User: The target is the RNA polymerase sigma factor SigI from Eubacterium, possibly just one domain. Where does this 64-residue minibinder sit on it?

Target: MEDIRQKIEKAKRDEDCFAELVREYEKHILYAAYRTVGHYVSKSDDEWSVAMMAFYEAVRSYDAEKGSFVKFSEMVIRRRVIDQLQHHGKYRPEVTADIEEEFSNEPAPEPSGTDNPVRDEIEAFSGLLEEYGLIFRDLAKSSPKSRKTKHSCALAVQALLEHPELARQMRSRRTLPMKQIEEISGVPRKILDRHRKYIIAAAEILLGDYPHLQEYVRYIRR

Starting binder: SLKEELEEVKEELERYKKDILAGMLELYKKYIEFNIDKWSEERARIEVEALRKYLEEHAEEAKK

Computed backbone of the complex, before any changes:
Amino acid sequence: MEDIRQKIEKAKRDEDCFAELVREYEKHILYAAYRTVGHYVSKSDDEWSVAMMAFYEAVRSYDAEKGSFVKFSEMVIRRRVIDQLQHHGKYRPEVTADIEEEFSNEPAPEPSGTDNPVRDEIEAFSGLLEEYGLIFRDLAKSSPKSRKTKHSCALAVQALLEHPELARQMRSRRTLPMKQIEEISGVPRKILDRHRKYIIAAAEILLGDYPHLQEYVRYIRR
Amino acid sequence: SLKEELEEVKEELERYKKDILAGMLELYKKYIEFNIDKWSEERARIEVEALRKYLEEHAEEAKK
């Protein structure tokens, strides 16, 4: 998969590469315009034309050291659309705030170069990890390496899958109920504590609506 | 014998699938691939170096 920085650099000079990037980010461009104007925006609207030109400007001026291209391009689009609305005397900041509140209560699609269910699930799962104060790097570090330890972690996860009250407690407290898991699974607390982040993550993947991520942890259900 | 060698390779592949495909390391790799363009260069380097370190540790343990 090509690096997004490379795609953006190519898009600066290649019309075909830019067109592909626009198709990849079409939903993002439309949503950024919609969040600014307060009503649905179609590709036949003036707001789309302004948003498209702003997106082109964002591609040309993007610097990876500035952070996320998605957030940077959204800011550029918003600025340009607001400028257009102010020129026509139609901009209301409170309407924009209401739109942001409404969108924050709905699942917002992330723009991507291709539709990828694994990518969508990883993004949603990453958000869930933040609720536990976890990041993906923590899971990699916490992952069991030996066959014996993998089996112990699998038993701990199975205890959570088989006892919904424990899963509810874990989700409510944002911590692993180690005492009860030890009692049910026989896995020593030292092992549970060492791999707690992995156990939490694997359990959440298996309990949640993550059909593609479940492939990566399905050995636990066996 | 060649039959024995084939069976050893099949067992290694089976172990590889179970260890890598089922591990959080493969998910971490995909997480990096899908998000690296959104991160600063400094953060991207930290994440890639962490993945490399943990993959090497898992590969070393698998040799045992």

Reply: Its second and third helices lie against a mostly helical site, with hydrophobic target residues such as Ile122, Phe136 and Tyr216 and charged ones such as Arg137 and Lys145. All structures and binding effects here are computed, not measured.

User: What happens on mutating binder leucine 27 to valine and glutamate 47 to tryptophan?

Reply: Leu27 touches target Tyr216, and Glu47 forms a salt bridge with target Arg137. The pair is predicted to be strongly deleterious, leaving no reliable pose. A shorter side chain or the lost charge could be responsible.

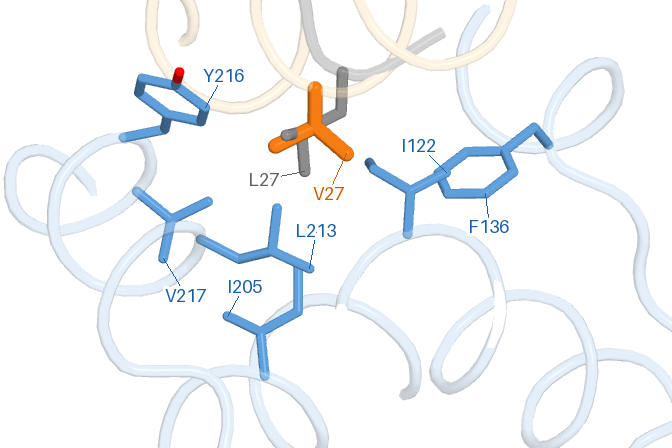
Leucine 27 to valine near target Phe136 and Tyr216, with the old side chain gray, the new one orange and target residues blue. These views use one predicted model apiece and draw its polar contacts as dashes; a bond that most other predictions lack is treated as absent in the text.

User: And glutamate 41 to lysine with isoleucine 46 to glutamate?

Reply: In helix 3, Glu41 has no stable target contact and Ile46 grazes target Arg137. This design is predicted to be deleterious. The pose shifts, but contacts at both positions stay the same and do not explain the result.

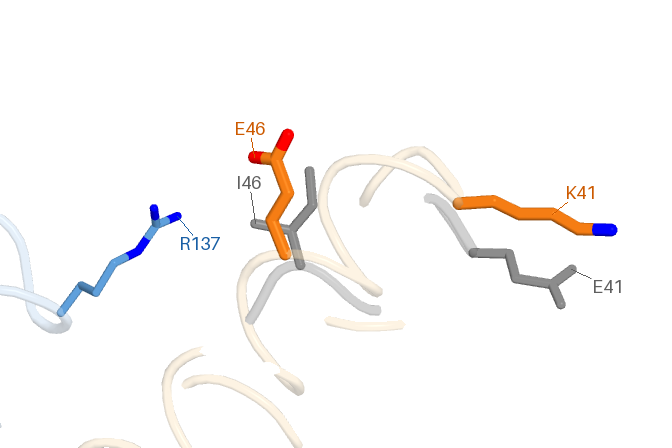
Isoleucine 46 to glutamate and glutamate 41 to lysine, with target Arg137.

User: What about leucine 21 to glutamate, leucine 27 to glutamate and tyrosine 28 to phenylalanine?

Reply: Loop residue Leu21 has no steady partner, Leu27 meets target Tyr216, and Tyr28 lies against target Phe136, Arg137 and Ala140. The prediction is strongly deleterious, with no dependable placement. Putting a charge at hydrophobic position 27 is a plausible cause, though it is not isolated.

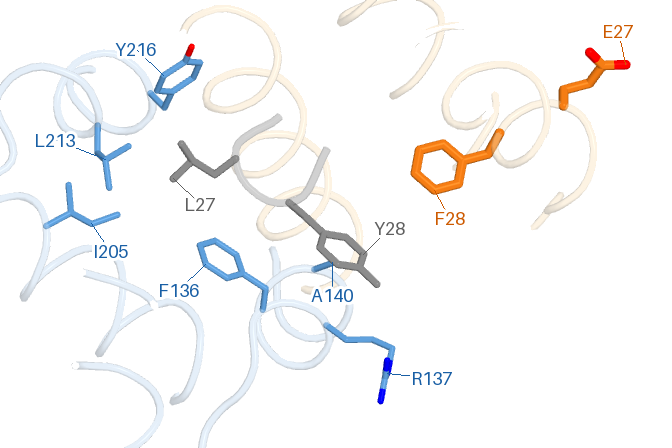
Leucine 27 to glutamate and tyrosine 28 to phenylalanine, overlaid on the earlier pose near target Phe136 and Tyr216.

User: How about arginine 15 to asparagine, lysine 38 to aspartate and glutamate 47 to glutamine?

Reply: Arg15 makes no lasting contact. Lys38 pairs with target Glu123 near target Arg119, and Glu47 pairs with target Arg137. Together the mutations are predicted to be strongly deleterious. No convincing pose emerges, perhaps because neither salt bridge can form.

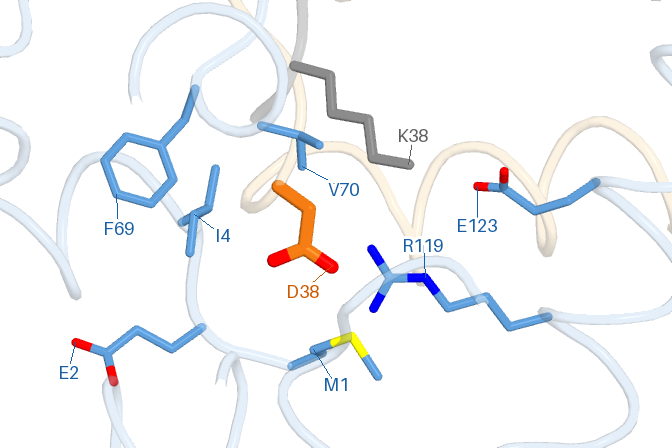
Lysine 38 to aspartate, overlaid on the earlier pose near target Arg119 and Glu123.

User: What of methionine 24 to tryptophan, phenylalanine 34 to leucine and lysine 38 to threonine?

Reply: Met24 nestles among target Leu139, Tyr198, Ala201, Ala202 and Ile205. Phe34 covers target Val118, Arg119 and Ile122, and Lys38 bridges to target Glu123. The predicted effect is deleterious. In a shifted pose, Trp24 trades target Ala202 for Ser143 and Val217, Leu34 loses Val118, and Thr38 has no steady partner. Crowding at 24 or the lost contacts may outweigh new packing elsewhere.

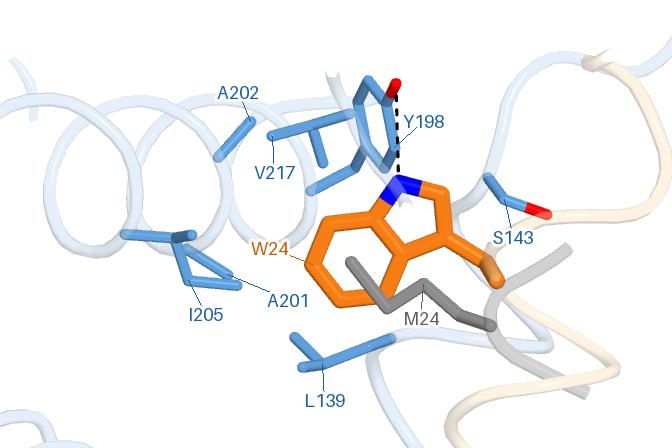
Methionine 24 to tryptophan among target Leu139, Tyr198 and Ile205.

User: And phenylalanine 34 to isoleucine alone?

Reply: Besides its packing, Phe34 has a backbone hydrogen bond with target Arg119. The mutation is predicted to be deleterious. The binder shifts, and Ile34 still touches target Arg119 and Ile122 but loses Val118 and that bond. The ring probably spans this patch better.

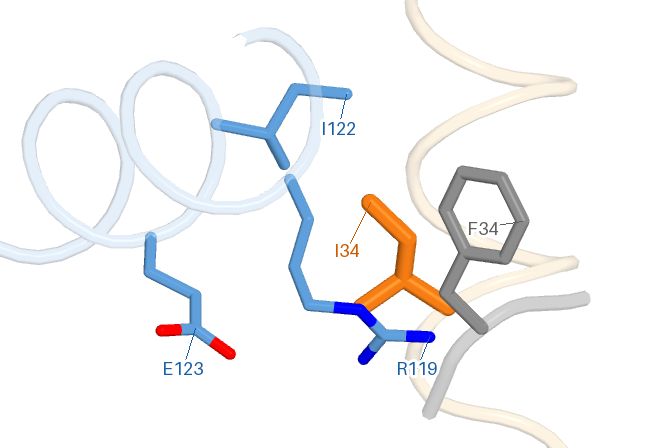
Phenylalanine 34 to isoleucine beside target Arg119 and Ile122.

User: What about arginine 15 to lysine, tyrosine 54 to aspartate and alanine 59 to isoleucine?

Reply: Only Tyr54 has steady contacts, with target Ala140 and Lys141. The combination is predicted to be beneficial and replaces the start as the current lead. The pose shifts, and Asp54 keeps Ala140 and forms a salt bridge with target Lys145, while Lys15 and Ile59 have no stable partners. The bridge may help, but no single mutation can be credited.

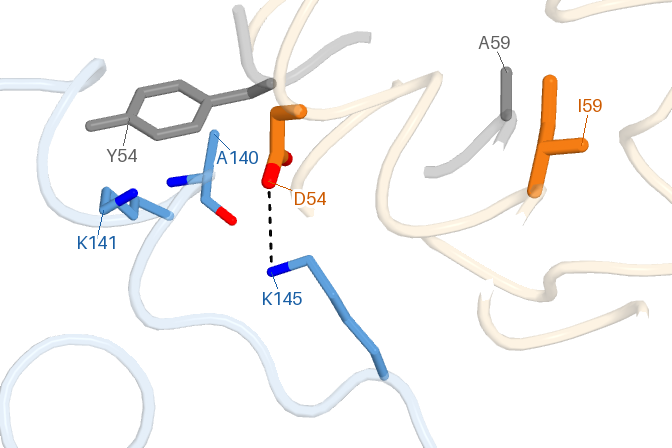
Tyrosine 54 to aspartate and alanine 59 to isoleucine, with target Ala140, Lys141 and Lys145.

User: On that lead, what do isoleucine 20 to aspartate and tyrosine 31 to phenylalanine do?

Reply: Ile20 has a backbone hydrogen bond with target Lys150, and Tyr31 rests on target Ile122 and Phe136. They are predicted to be neutral, so the lead stands. Asp20 pairs with Lys150 while the Asp54 bridge disappears. Phe31 keeps both partners, suggesting that the ring matters more than the hydroxyl.

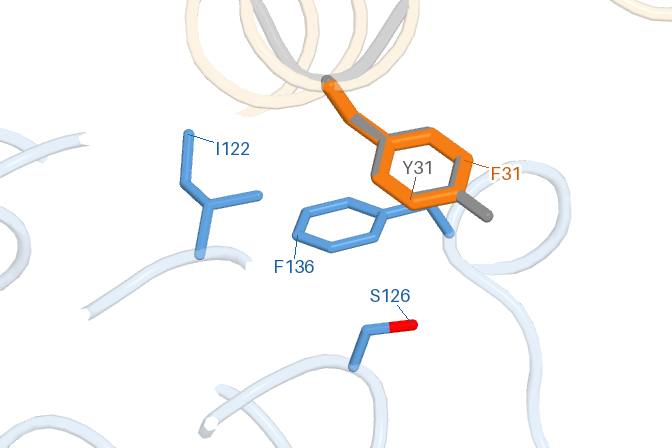
Tyrosine 31 to phenylalanine near target Ile122, Ser126 and Phe136.

User: And isoleucine 46 to valine?

Reply: In the current lead, Ile46 leans on target Arg137. The prediction is neutral, and the mutation is not kept. Valine makes the same contact, so the extra carbon seems dispensable.

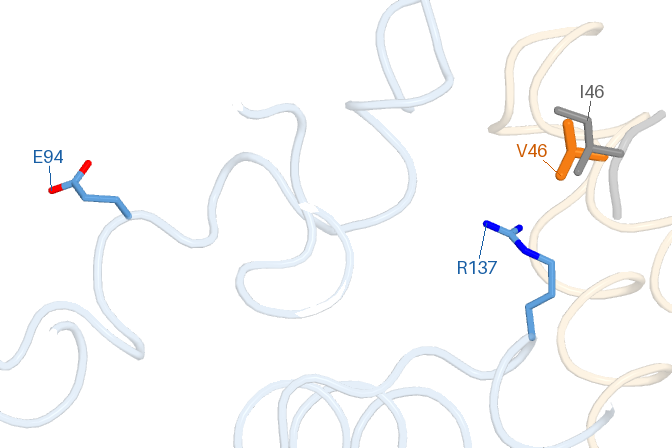
Isoleucine 46 to valine, with target Glu94 and Arg137.

User: What does leucine 21 to glutamate do by itself?

Reply: Leu21 now has a backbone hydrogen bond with target Lys150. This mutation is predicted to be beneficial and joins the current lead. Glu21 touches target Pro144, Lys150 and Tyr219 and forms a salt bridge with Lys150, while other contacts rearrange. An acid probably suits this positively charged spot.

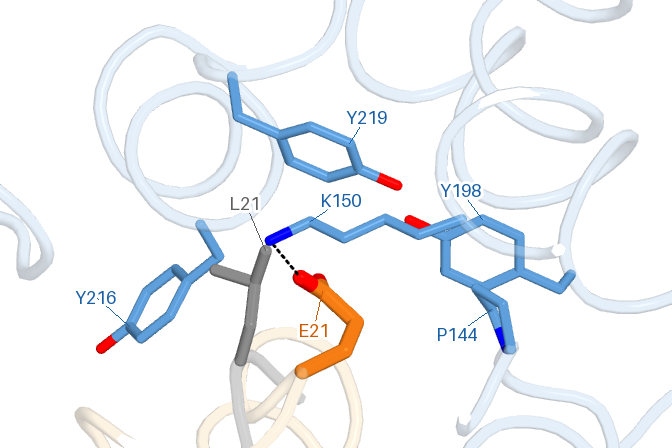
Leucine 21 to glutamate near target Pro144, Lys150 and Tyr219.

User: How about glutamate 47 to aspartate?

Reply: Glu47 pairs with target Arg137. Shortening it is predicted to be neutral, leaving the lead unchanged. Asp47 holds the bridge, so charge seems to count more than length. Elsewhere, binder Glu21 exchanges its salt bridge for a backbone hydrogen bond.

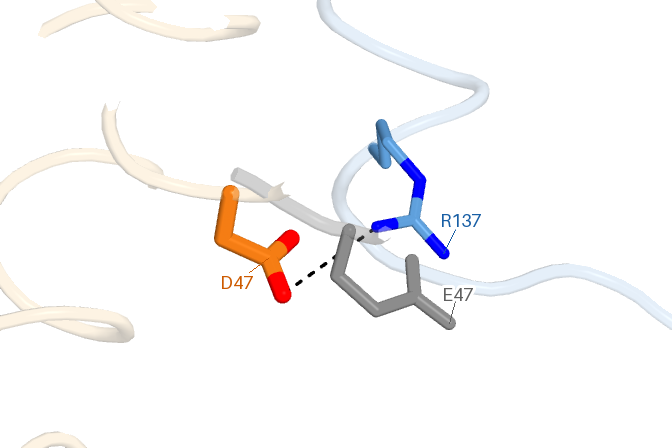
Glutamate 47 to aspartate beside target Arg137.

User: And leucine 27 to phenylalanine, tyrosine 28 to glutamate and tyrosine 31 to isoleucine?

Reply: Leu27 contacts target Leu213 and Tyr216. Both tyrosines touch target Phe136, with Tyr28 also on Arg137 and Tyr31 on Ile122. This design is predicted to be strongly deleterious and has no trustworthy pose. Replacing both rings around Phe136, one with a charge, likely disrupts the hydrophobic center, and bulk at 27 may contribute.

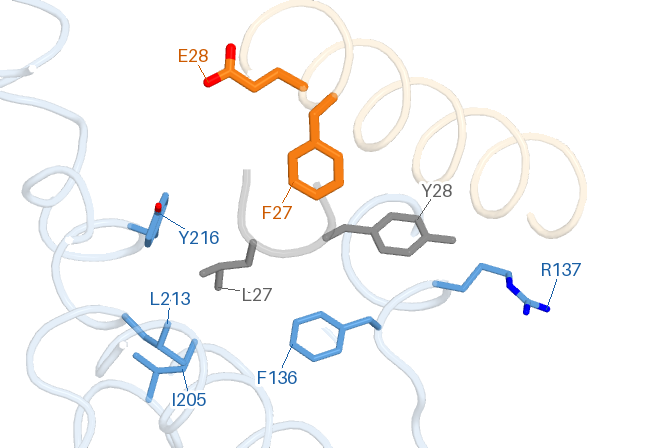
Leucine 27 to phenylalanine and tyrosine 28 to glutamate, overlaid on the earlier pose near target Phe136, Arg137 and Tyr216.

User: What about leucine 25 to methionine with phenylalanine 34 to serine?

Reply: Leu25 touches target Ala140, and Phe34 spans target Val118, Arg119 and Ile122. A deleterious effect is predicted. Met25 has no steady contact and Ser34 retains only Arg119, consistent with position 34 needing a large hydrophobic surface, although either mutation could matter.

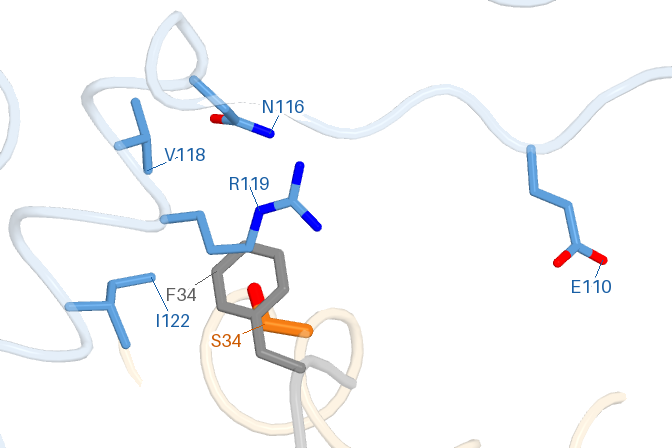
Phenylalanine 34 to serine near target Val118, Arg119 and Ile122.

User: And leucine 27 to isoleucine with aspartate 54 to tyrosine?

Reply: Leu27 lies against target Leu213 and Tyr216, and Asp54 against target Ala140 and Lys141. The pair is predicted to be beneficial and gives the current lead. Ile27 adds target Phe136, and the restored Tyr54 keeps the same partners. Binder Met24 and Tyr28 gain packing, while Glu21 loses its salt bridge. A better hydrophobic fit may explain the gain, but the two mutations are not separated.

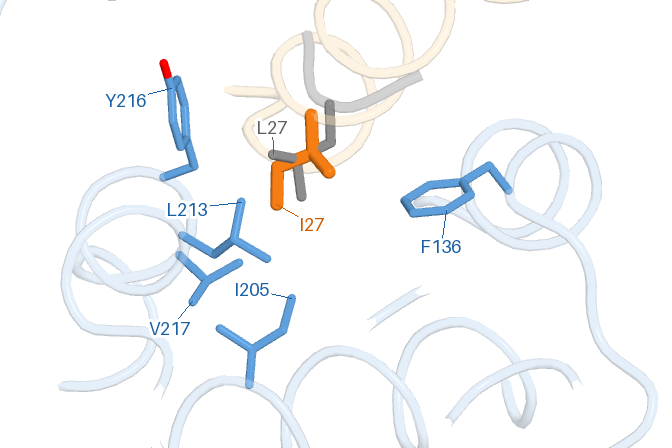
Leucine 27 to isoleucine among target Phe136, Leu213 and Tyr216.

User: What does lysine 17 to phenylalanine do?

Reply: Lys17, in helix 1, has no stable target contact. The mutation is predicted to be deleterious. Phe17 has none either, so the contacts offer no explanation.

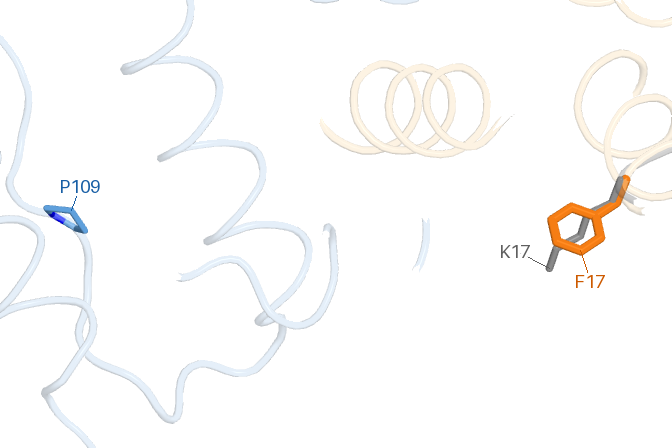
Lysine 17 to phenylalanine, with target Pro109.

User: Which design is best overall?

Reply: The current lead, which is predicted to be far better than the start and has a confidently modelled interface. It carries arginine 15 to lysine, leucine 21 to glutamate, leucine 27 to isoleucine and alanine 59 to isoleucine.

Final binder: SLKEELEEVKEELEKYKKDIEAGMLEIYKKYIEFNIDKWSEERARIEVEALRKYLEEHIEEAKK

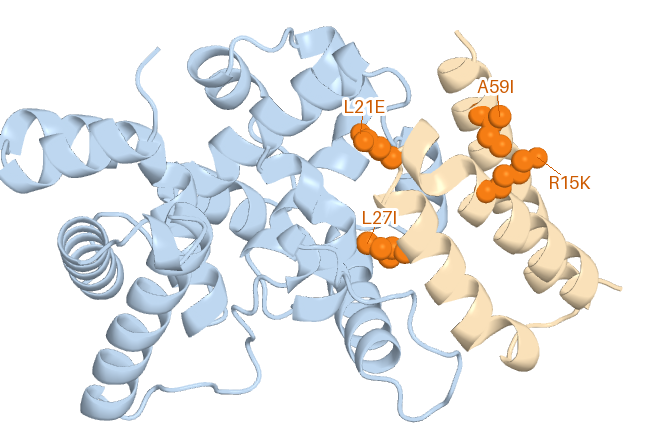
The final complex, with the target pale blue, the binder pale orange and side chains that differ from the start as orange spheres.

User: So what does this target want from a binder?

Reply: The predictions favor a hydrophobic face on binder helix 2: Met24 among target Leu139, Tyr198 and Ile205, Ile27 between target Phe136 and Tyr216, aromatic rings at 28 and 31 around Phe136, and Phe34 across target Val118 and Ile122. Around that face, they favor glutamate at 21 near target Lys150 and either acid at 47 facing target Arg137. Position 54 accommodates tyrosine or aspartate, and 46 isoleucine or valine.

They disfavor smaller, nonaromatic residues at 34. Designs with a charge at 27 or 28, tryptophan at 24, or no acid at 47 also fare worse, though each of those changes appears only alongside other mutations.